User: The target is acyl carrier protein from Thermodesulfobacteriota.

Target sequence: MGTLQNIFNNSLDEWVIMENKIKALFADVLQISSDQINDRSTPYTIEAWDSLNHLNLIASFEEEFSIDIDPEEIPLMMVSYLQFKTYILNKLG

Starting nanobody, numbered sequentially: QVQLQESGGGLEQAGDSLRLSCAASGLTVGKLGMGWFRQAPGKEREFVAYISRFFGRTYYTNSVKGRFTISRDNAKNTVYLQMNSLKPEDTAVYYCARFNPPRIDGEVELELYWGQGTQVTVSS

Predicted complex (target, then binder):
């Protein structure tokens, strides 16, 4: 395995670690199993993901990761887990 | 689209120092990390240095270890290459690059986006 491939693989491992951290916190706030969450999950498919818990998610992620979530983005983050995760990952960079 | 802009190149004397900058813009902030490559006349583009996005791990090609330092400023979406103890063999066009992030469909492939390049010339 060449130097570039090794660097790429290590960077992918970091990405996976961060995705797992996001999923774990999401699951903890909603008090559900991480196994119930995937990129296509929505408030329709996750009963616990309602408006109140969405605000709890926002507050928890702001505290845990020391980030400020733009208020205009908060409704868009509720569209799907993929949208939620993608916004958080972009903020963590 | 990825937009990477290198700057800071120039003509230096052997033993001098130079700092290169690479600003990333748009949705293209280096999601797996960013690095530097260089291409001397008549040679293939070679890896120089890389810094990972989340953990800040650094990697260097052997010929620059101890002389070059890669760093980043996330607030400015900028990566730097501090080049100390410059040698004539460091003469090259220096390119900023980043790895692609995993695709939305889960497909992962090693691919680099490149900047325009900045010339560094070191005279003896």
């Amino acid at each position: 395995m060449g130097t570039l491939q090794n660097i790429f693989n290590n960077s992918l491992d970091e990405w996976v670690i961060m995705e797992n951290k996001i999923k774990a916190l999401f699951a903890d706030v909603l008090q559900i199993s991480s196994d119930q969450i995937n990129d296509r999950s929505t408030p329709y498919t996750i009963e616990a993901w309602d408006s109140l818990n969405h605000l709890n998610l926002i507050a928890s992620f702001e505290e845990e990761f020391s980030i400020d979530i733009d208020p205009e983005e908060i409704p868009l983050m509720m569209v799907s887990y993929l949208q939620f995760k993608t916004y958080i990952l972009n903020k963590l960079g | 689209q990825v937009q990477l802009q290198e700057s800071g190149g120039g003509l230096e004397q052997a033993g001098d120092s130079l700092r290169l900058s690479c600003a990333a813009s748009g949705l293209t902030v280096g999601k797996l990390g960013m690095g530097w490559f260089r291409q001397a006349p008549g040679k293939e583009r070679e890896f120089v240095a890389y810094i990972s996005r989340f953990f800040g791990r650094t990697y260097y090609t052997n010929s620059v270890k101890g002389r070059f330092t890669i760093s980043r400023d996330n607030a400015k979406n900028t990566v730097y290459l501090q080049m100390n103890s410059l040698k004539p063999e460091d003469t090259a066009v220096y390119y900023c690059a980043r790895f692609n992030p995993p695709r939305i469909d889960g497909e992962v492939e090693l691919e680099l986006y490149w900047g325009q390049g900045t010339q560094v010339t070191v005279s003896s």

Every structure and binding effect here is a computational prediction, with nothing measured.

What does Y50W+L112R do? Binder Tyr50 rests on target Ile7 and hydrogen-bonds to target Ser11, while binder Leu112 grazes target Leu4.

Model: The pair is predicted to be neutral, so the starting design stays. Binder Trp50 keeps the packing but loses the hydrogen bond, which may be dispensable if a large ring remains.

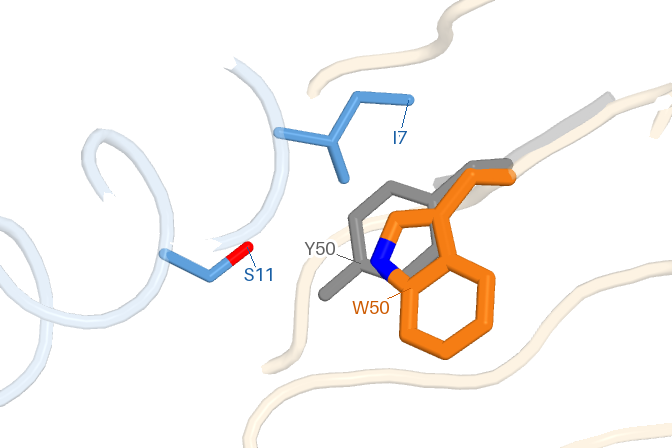
Y50W beside target Ile7 and Ser11, with the old side chain gray, the new one orange and target residues blue. In every panel, a dashed line is a polar contact in that particular model; some don't hold up in repeat predictions, and the text doesn't count them.

User: And Y59R+I104L? Binder Tyr59 lies against target Ile7 and hydrogen-bonds to target Asn10; binder Ile104 has no lasting contact.

Model: The modelled interface deteriorates sharply, leaving no reliable pose. Trading a packed ring for a flexible, charged chain at 59 is the likelier cause.

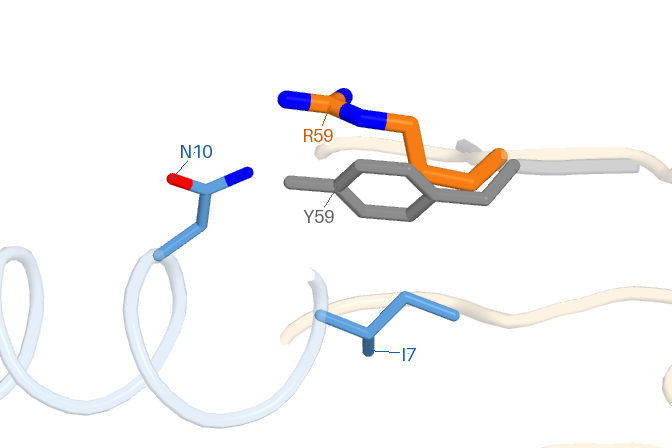
Y59R near target Ile7 and Asn10.

User: What about V29P+P101F+I104N? Of these binder residues, only Pro101 in CDR3 reaches the target, brushing its Trp15.

Model: Predicted affinity rises, making this the best design so far. Binder Phe101 packs against target Phe8, Leu12 and Trp15, while the other new residues make no stable contact. Covering that hydrophobic patch plausibly outweighs the losses: binder Leu32 leaves target Leu12 and Trp15, and binder Arg57 loses its salt bridge to target Glu14.

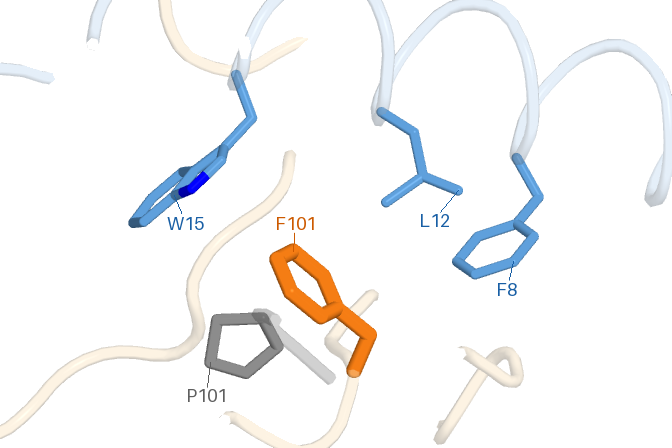
P101F with target Phe8, Leu12 and Trp15.

User: How does F54M+L110R fare? Binder Phe54 in CDR2 contacts target Glu14, Trp15, Met18 and Leu92, with a backbone hydrogen bond to that glutamate. Binder Leu110 sits on target Phe8.

Model: It is computed to be strongly unfavorable, with no dependable pose. Losing a well-enclosed ring or placing a charge against target Phe8 could each explain that.

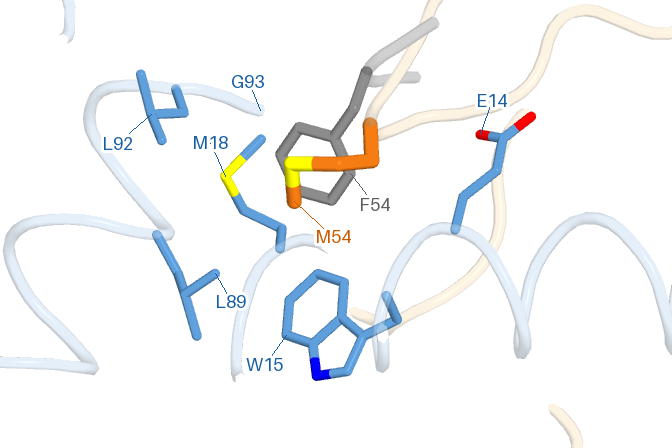
F54M among target Glu14, Trp15, Met18, Leu89, Leu92 and Gly93.

User: Take S52H+E109M. Binder Ser52 hydrogen-bonds to target Glu14, and binder Glu109 skims target Phe8.

Model: This variant underperforms badly in silico and finds no convincing placement. Histidine may be too bulky where serine fits against the glutamate.

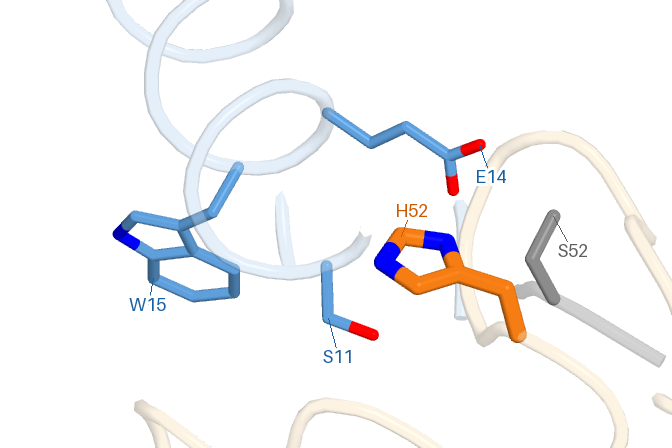
S52H near target Ser11, Glu14 and Trp15.

User: And R53Y+N100E+R103P? Binder Arg53 hydrogen-bonds to the backbone of target Leu89 and Leu92. Binder Asn100 and Arg103 lightly touch target Phe8 and Thr86, respectively.

Model: Predicted affinity is essentially unchanged, and the mutations are not kept. Binder Tyr53 retains those bonds and reaches target Asn90, and CDR1 gains contacts. However, binder Phe101 leaves target Phe8 and binder Phe54 loses its backbone bond, so gains and losses may cancel.

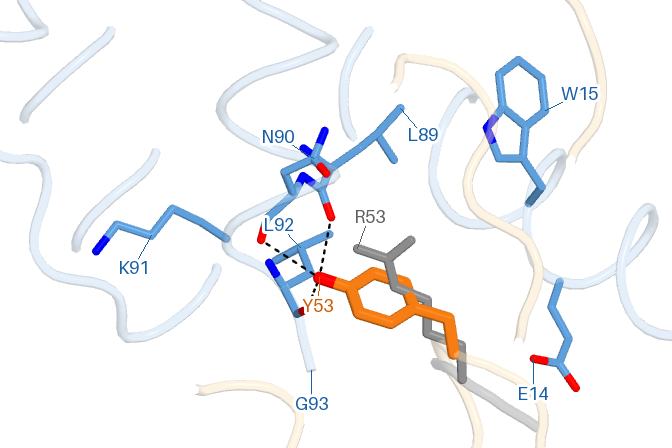
R53Y with target Glu14, Trp15 and the stretch from Leu89 to Gly93.

User: What happens with R57Y+F101Y+E109L? Binder Arg57 now just brushes target Asn10 and Glu14, binder Phe101 covers the hydrophobic patch, and binder Glu109 grazes target Phe8.

Model: The combination is predicted to be deleterious, despite some added CDR2 contacts. Binder Tyr101 misses target Trp15, and positions 57 and 109 lose touch. The extra hydroxyl may suit the nonpolar patch poorly, though it is not tested alone.

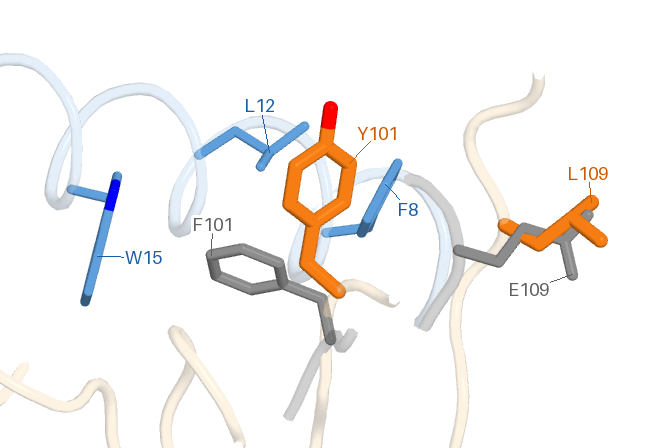
F101Y and E109L with target Phe8, Leu12 and Trp15.

User: Consider S52K+Y59V+N100F. Binder Ser52 bonds to target Glu14, binder Tyr59 contacts target Ile7 and Asn10, and binder Asn100 skims target Phe8.

Model: Predicted affinity falls steeply, and no pose is trustworthy. Lysine could in principle pair with the glutamate but, like histidine, may not fit. Losing the ring at 59 could also contribute.

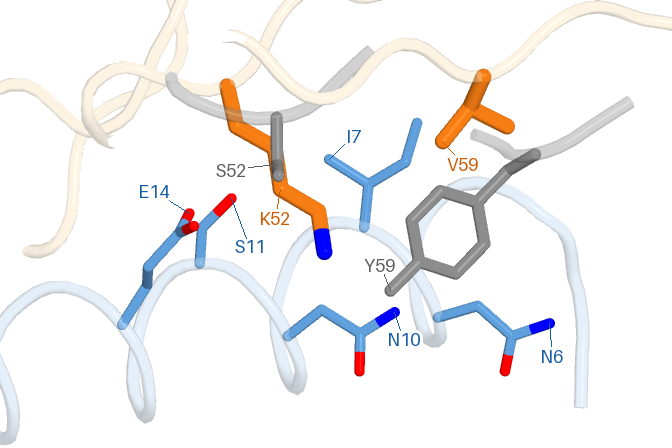
S52K and Y59V near target Asn6, Ile7, Asn10, Ser11 and Glu14.

User: What of Y59T+E109D? It again replaces binder Tyr59, on target Ile7 and Asn10, and binder Glu109, beside target Phe8.

Model: The modelled interface deteriorates. Binder Thr59 still meets target Ile7 but loses the hydrogen bond, probably for lack of reach. Binder Asp109 makes no lasting contact, and binder Val108 slips off target Leu12.

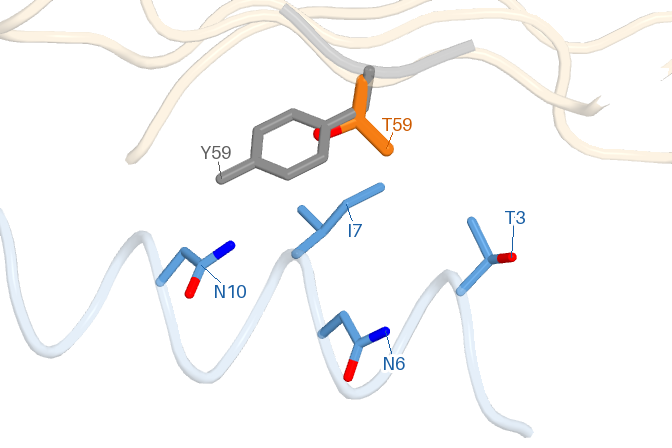
Y59T near target Thr3, Asn6, Ile7 and Asn10.

User: And F54R+F101Y? Both binder phenylalanines touch target Trp15, the first also lying against target Glu14, Met18 and Leu92, the second against target Phe8 and Leu12.

Model: This is predicted to be highly deleterious, with no credible pose. An earlier variant with F101Y kept its pose, so suspicion falls on the charge entering the largely nonpolar site around 54.

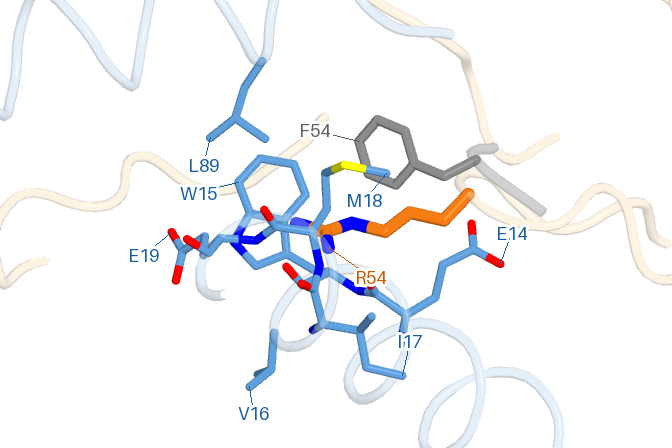
F54R, overlaid on the earlier design's pose, with target Glu14 through Glu19 and Leu89.

User: How about P102R+R103P in CDR3? Binder Pro102 has no persistent contact, and binder Arg103 only grazes target Thr86.

Model: It outperforms the best design so far in silico and takes its place. Neither new residue holds a target contact, but binder Arg57 regains its salt bridge with target Glu14. Moving the proline may reshape the loop, although the contacts do not establish why this helps.

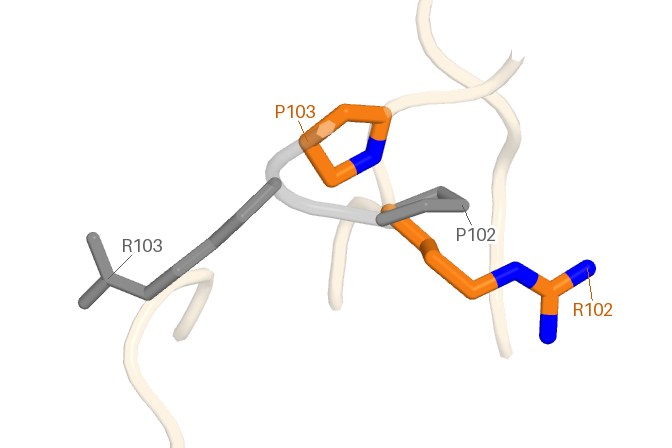
P102R and R103P, with the old binder overlaid on the new pose and no target residue near enough to show.

User: What does Y50H+F55W+L110I do? Binder Tyr50 contacts target Ile7 and Ser11, and binder Leu110 meets target Phe8. Binder Phe55 lies on target Glu14 and Ile17, its backbone bonding to the glutamate.

Model: The set is computed to be unfavorable. Only binder His50 loses a contact, the bond to target Ser11. Since Y50W lost that too in a neutral variant, subtler changes in fit may be responsible.

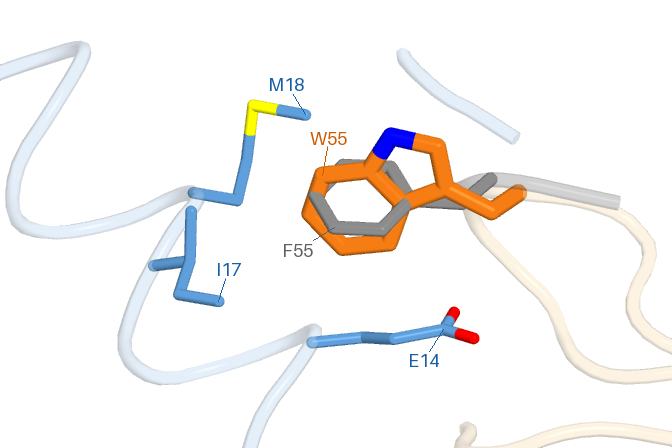
F55W with target Glu14, Ile17 and Met18.

User: And F55L+E109W, with binder Phe55 on target Glu14 and Ile17, and binder Glu109 at the edge of target Phe8?

Model: Predicted affinity falls. Binder Leu55 keeps the backbone bond but no longer reaches target Ile17, and binder Trp109 remains peripheral. New bonds from binder Lys31 and Arg53 to target Gly93 apparently do not make up for the lost packing.

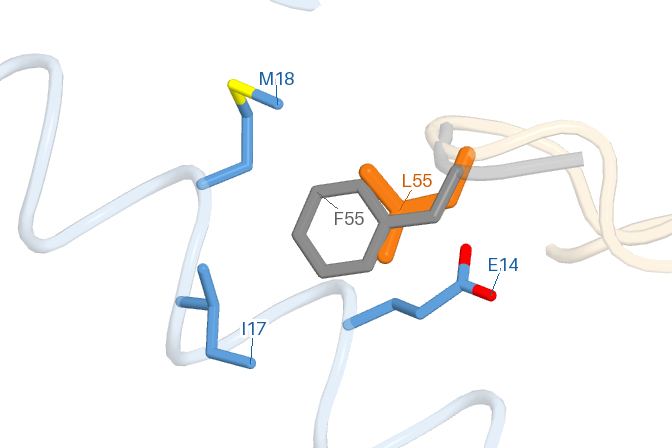
F55L with target Glu14, Ile17 and Met18.

User: Take K31G+R53Y+G106D. Binder Lys31 brushes target Trp15, and binder Gly106 has no stable contact. Binder Arg53 bonds to the backbone of target Leu89 and Leu92 and rests on target Gly93.

Model: The modelled interface improves, and this becomes the best design so far. Binder Tyr53 keeps only the Gly93 packing, binder Arg72 bonds to that target residue's backbone, and binder Pro103 settles on target Trp15. Removing two long, charged chains may let the loops seat better, but R53Y earlier belonged to a neutral variant and cannot take sole credit.

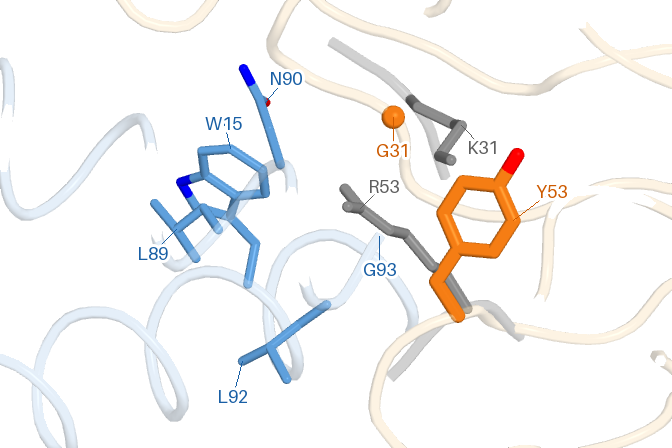
R53Y and K31G with target Trp15, Leu89, Asn90, Leu92 and Gly93.

User: What about Y53R+F101P? Binder Tyr53 rests on target Gly93, and binder Phe101 on target Phe8, Leu12 and Trp15.

Model: The pair is computed to be very unfavorable. Binder Arg53 gains contacts with target Trp15 and Leu89, but binder Pro101 hardly reaches the patch, and binder Arg72 and Pro103 lose their contacts. Uncovering the patch is probably the major cost.

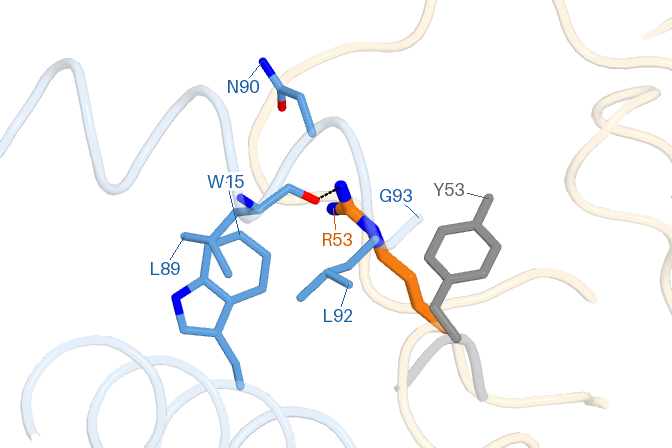
Y53R with target Trp15, Leu89, Asn90, Leu92 and Gly93.

User: And P29V+G31K+Y53R? Binder Pro29 skims target Thr86 and Asn90, binder Gly31 skims target Trp15, and binder Tyr53 lies on target Gly93.

Model: It underperforms in silico. Binder Arg53 recovers its backbone bonds, but binder Leu32 and Pro103 leave target Trp15, and binder Arg72 loses its bond. Packing around the tryptophan seems to matter more than the recovered bonds.

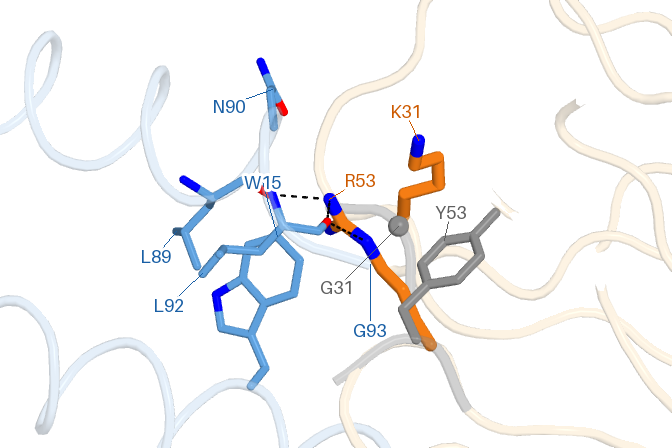
Y53R and G31K with target Trp15, Leu89, Asn90, Leu92 and Gly93.

User: How does L32Y+F54Y fare? Binder Leu32 touches target Phe8, Ser11, Leu12 and Trp15; binder Phe54 touches target Glu14, Trp15, Met18, Leu89 and Leu92.

Model: The modelled interface deteriorates severely, with no reliable pose. Both sites look snug, so either may lack room for a larger, hydroxyl-bearing side chain.

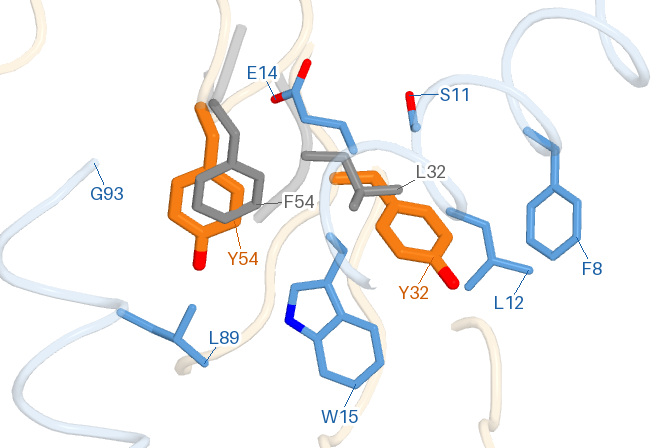
F54Y and L32Y with target Phe8, Ser11, Leu12, Glu14, Trp15, Leu89 and Gly93.

User: And G31Y+Y53R+F101R? Binder Gly31 grazes target Trp15, binder Tyr53 meets target Gly93, and binder Phe101 covers the hydrophobic patch.

Model: Predicted affinity falls a long way. Binder Arg101 still lies across the patch but brings a charge to it, a likely penalty. Binder Tyr31 adds little, and binder Arg53 bonds to target Leu89. Binder Leu32 and Pro103 again leave target Trp15, and binder Arg72 loses its bond.

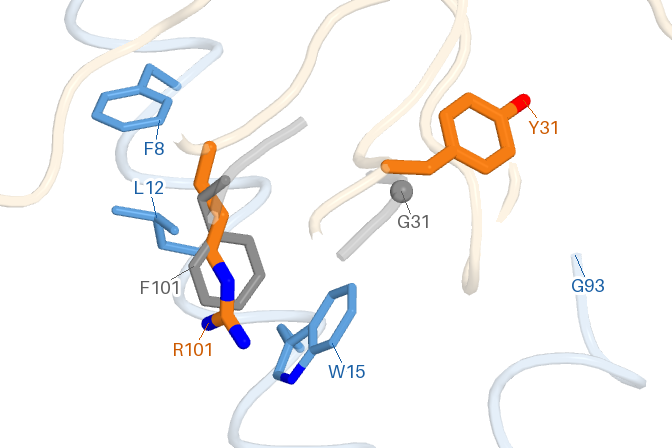
F101R and G31Y with target Phe8, Leu12, Trp15 and Gly93.

User: Which design is best overall?

Model: The one carrying V29P+K31G+R53Y+P101F+P102R+R103P+I104N+G106D. It far outperforms the start in silico, with a confidently modelled interface.

Final sequence: QVQLQESGGGLEQAGDSLRLSCAASGLTPGGLGMGWFRQAPGKEREFVAYISYFFGRTYYTNSVKGRFTISRDNAKNTVYLQMNSLKPEDTAVYYCARFNFRPNDDEVELELYWGQGTQVTVSS

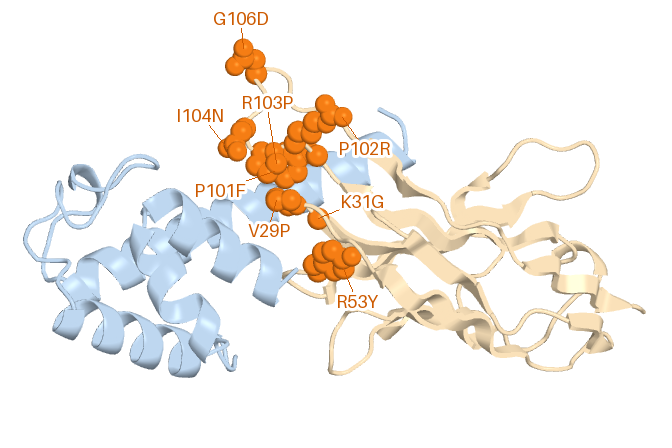
The whole final complex, with the target pale blue, the binder pale orange and side chains that differ from the start as orange spheres.

User: What does this target want from a binder?

Model: The predictions favor nonpolar cover for its helical face, though mutations always come in groups, so individual roles are inferred. Binder Leu32, Phe101, Pro103, Val108 and Leu110 share target Phe8, Leu12 and Trp15. Binder Phe54 fits among target Trp15, Met18, Leu89 and Leu92, and binder Phe55 reaches target Ile17. Binder Phe37, Phe47, Tyr50 and Phe99 cover target Leu4 and Ile7.

Among polar contacts, they favor a small binder Ser52 and a charged Arg57 at target Glu14, and binder Tyr59 reaching target Asn10. Near target Gly93, they favor binder Tyr53 together with Gly31, with binder Arg72 bonding to the target backbone.

They disfavor variants with charge at binder positions 54, 101 or 110, extra bulk at 32 or 52, or any tested replacement of binder Phe54, Phe55, Tyr59 or Phe101.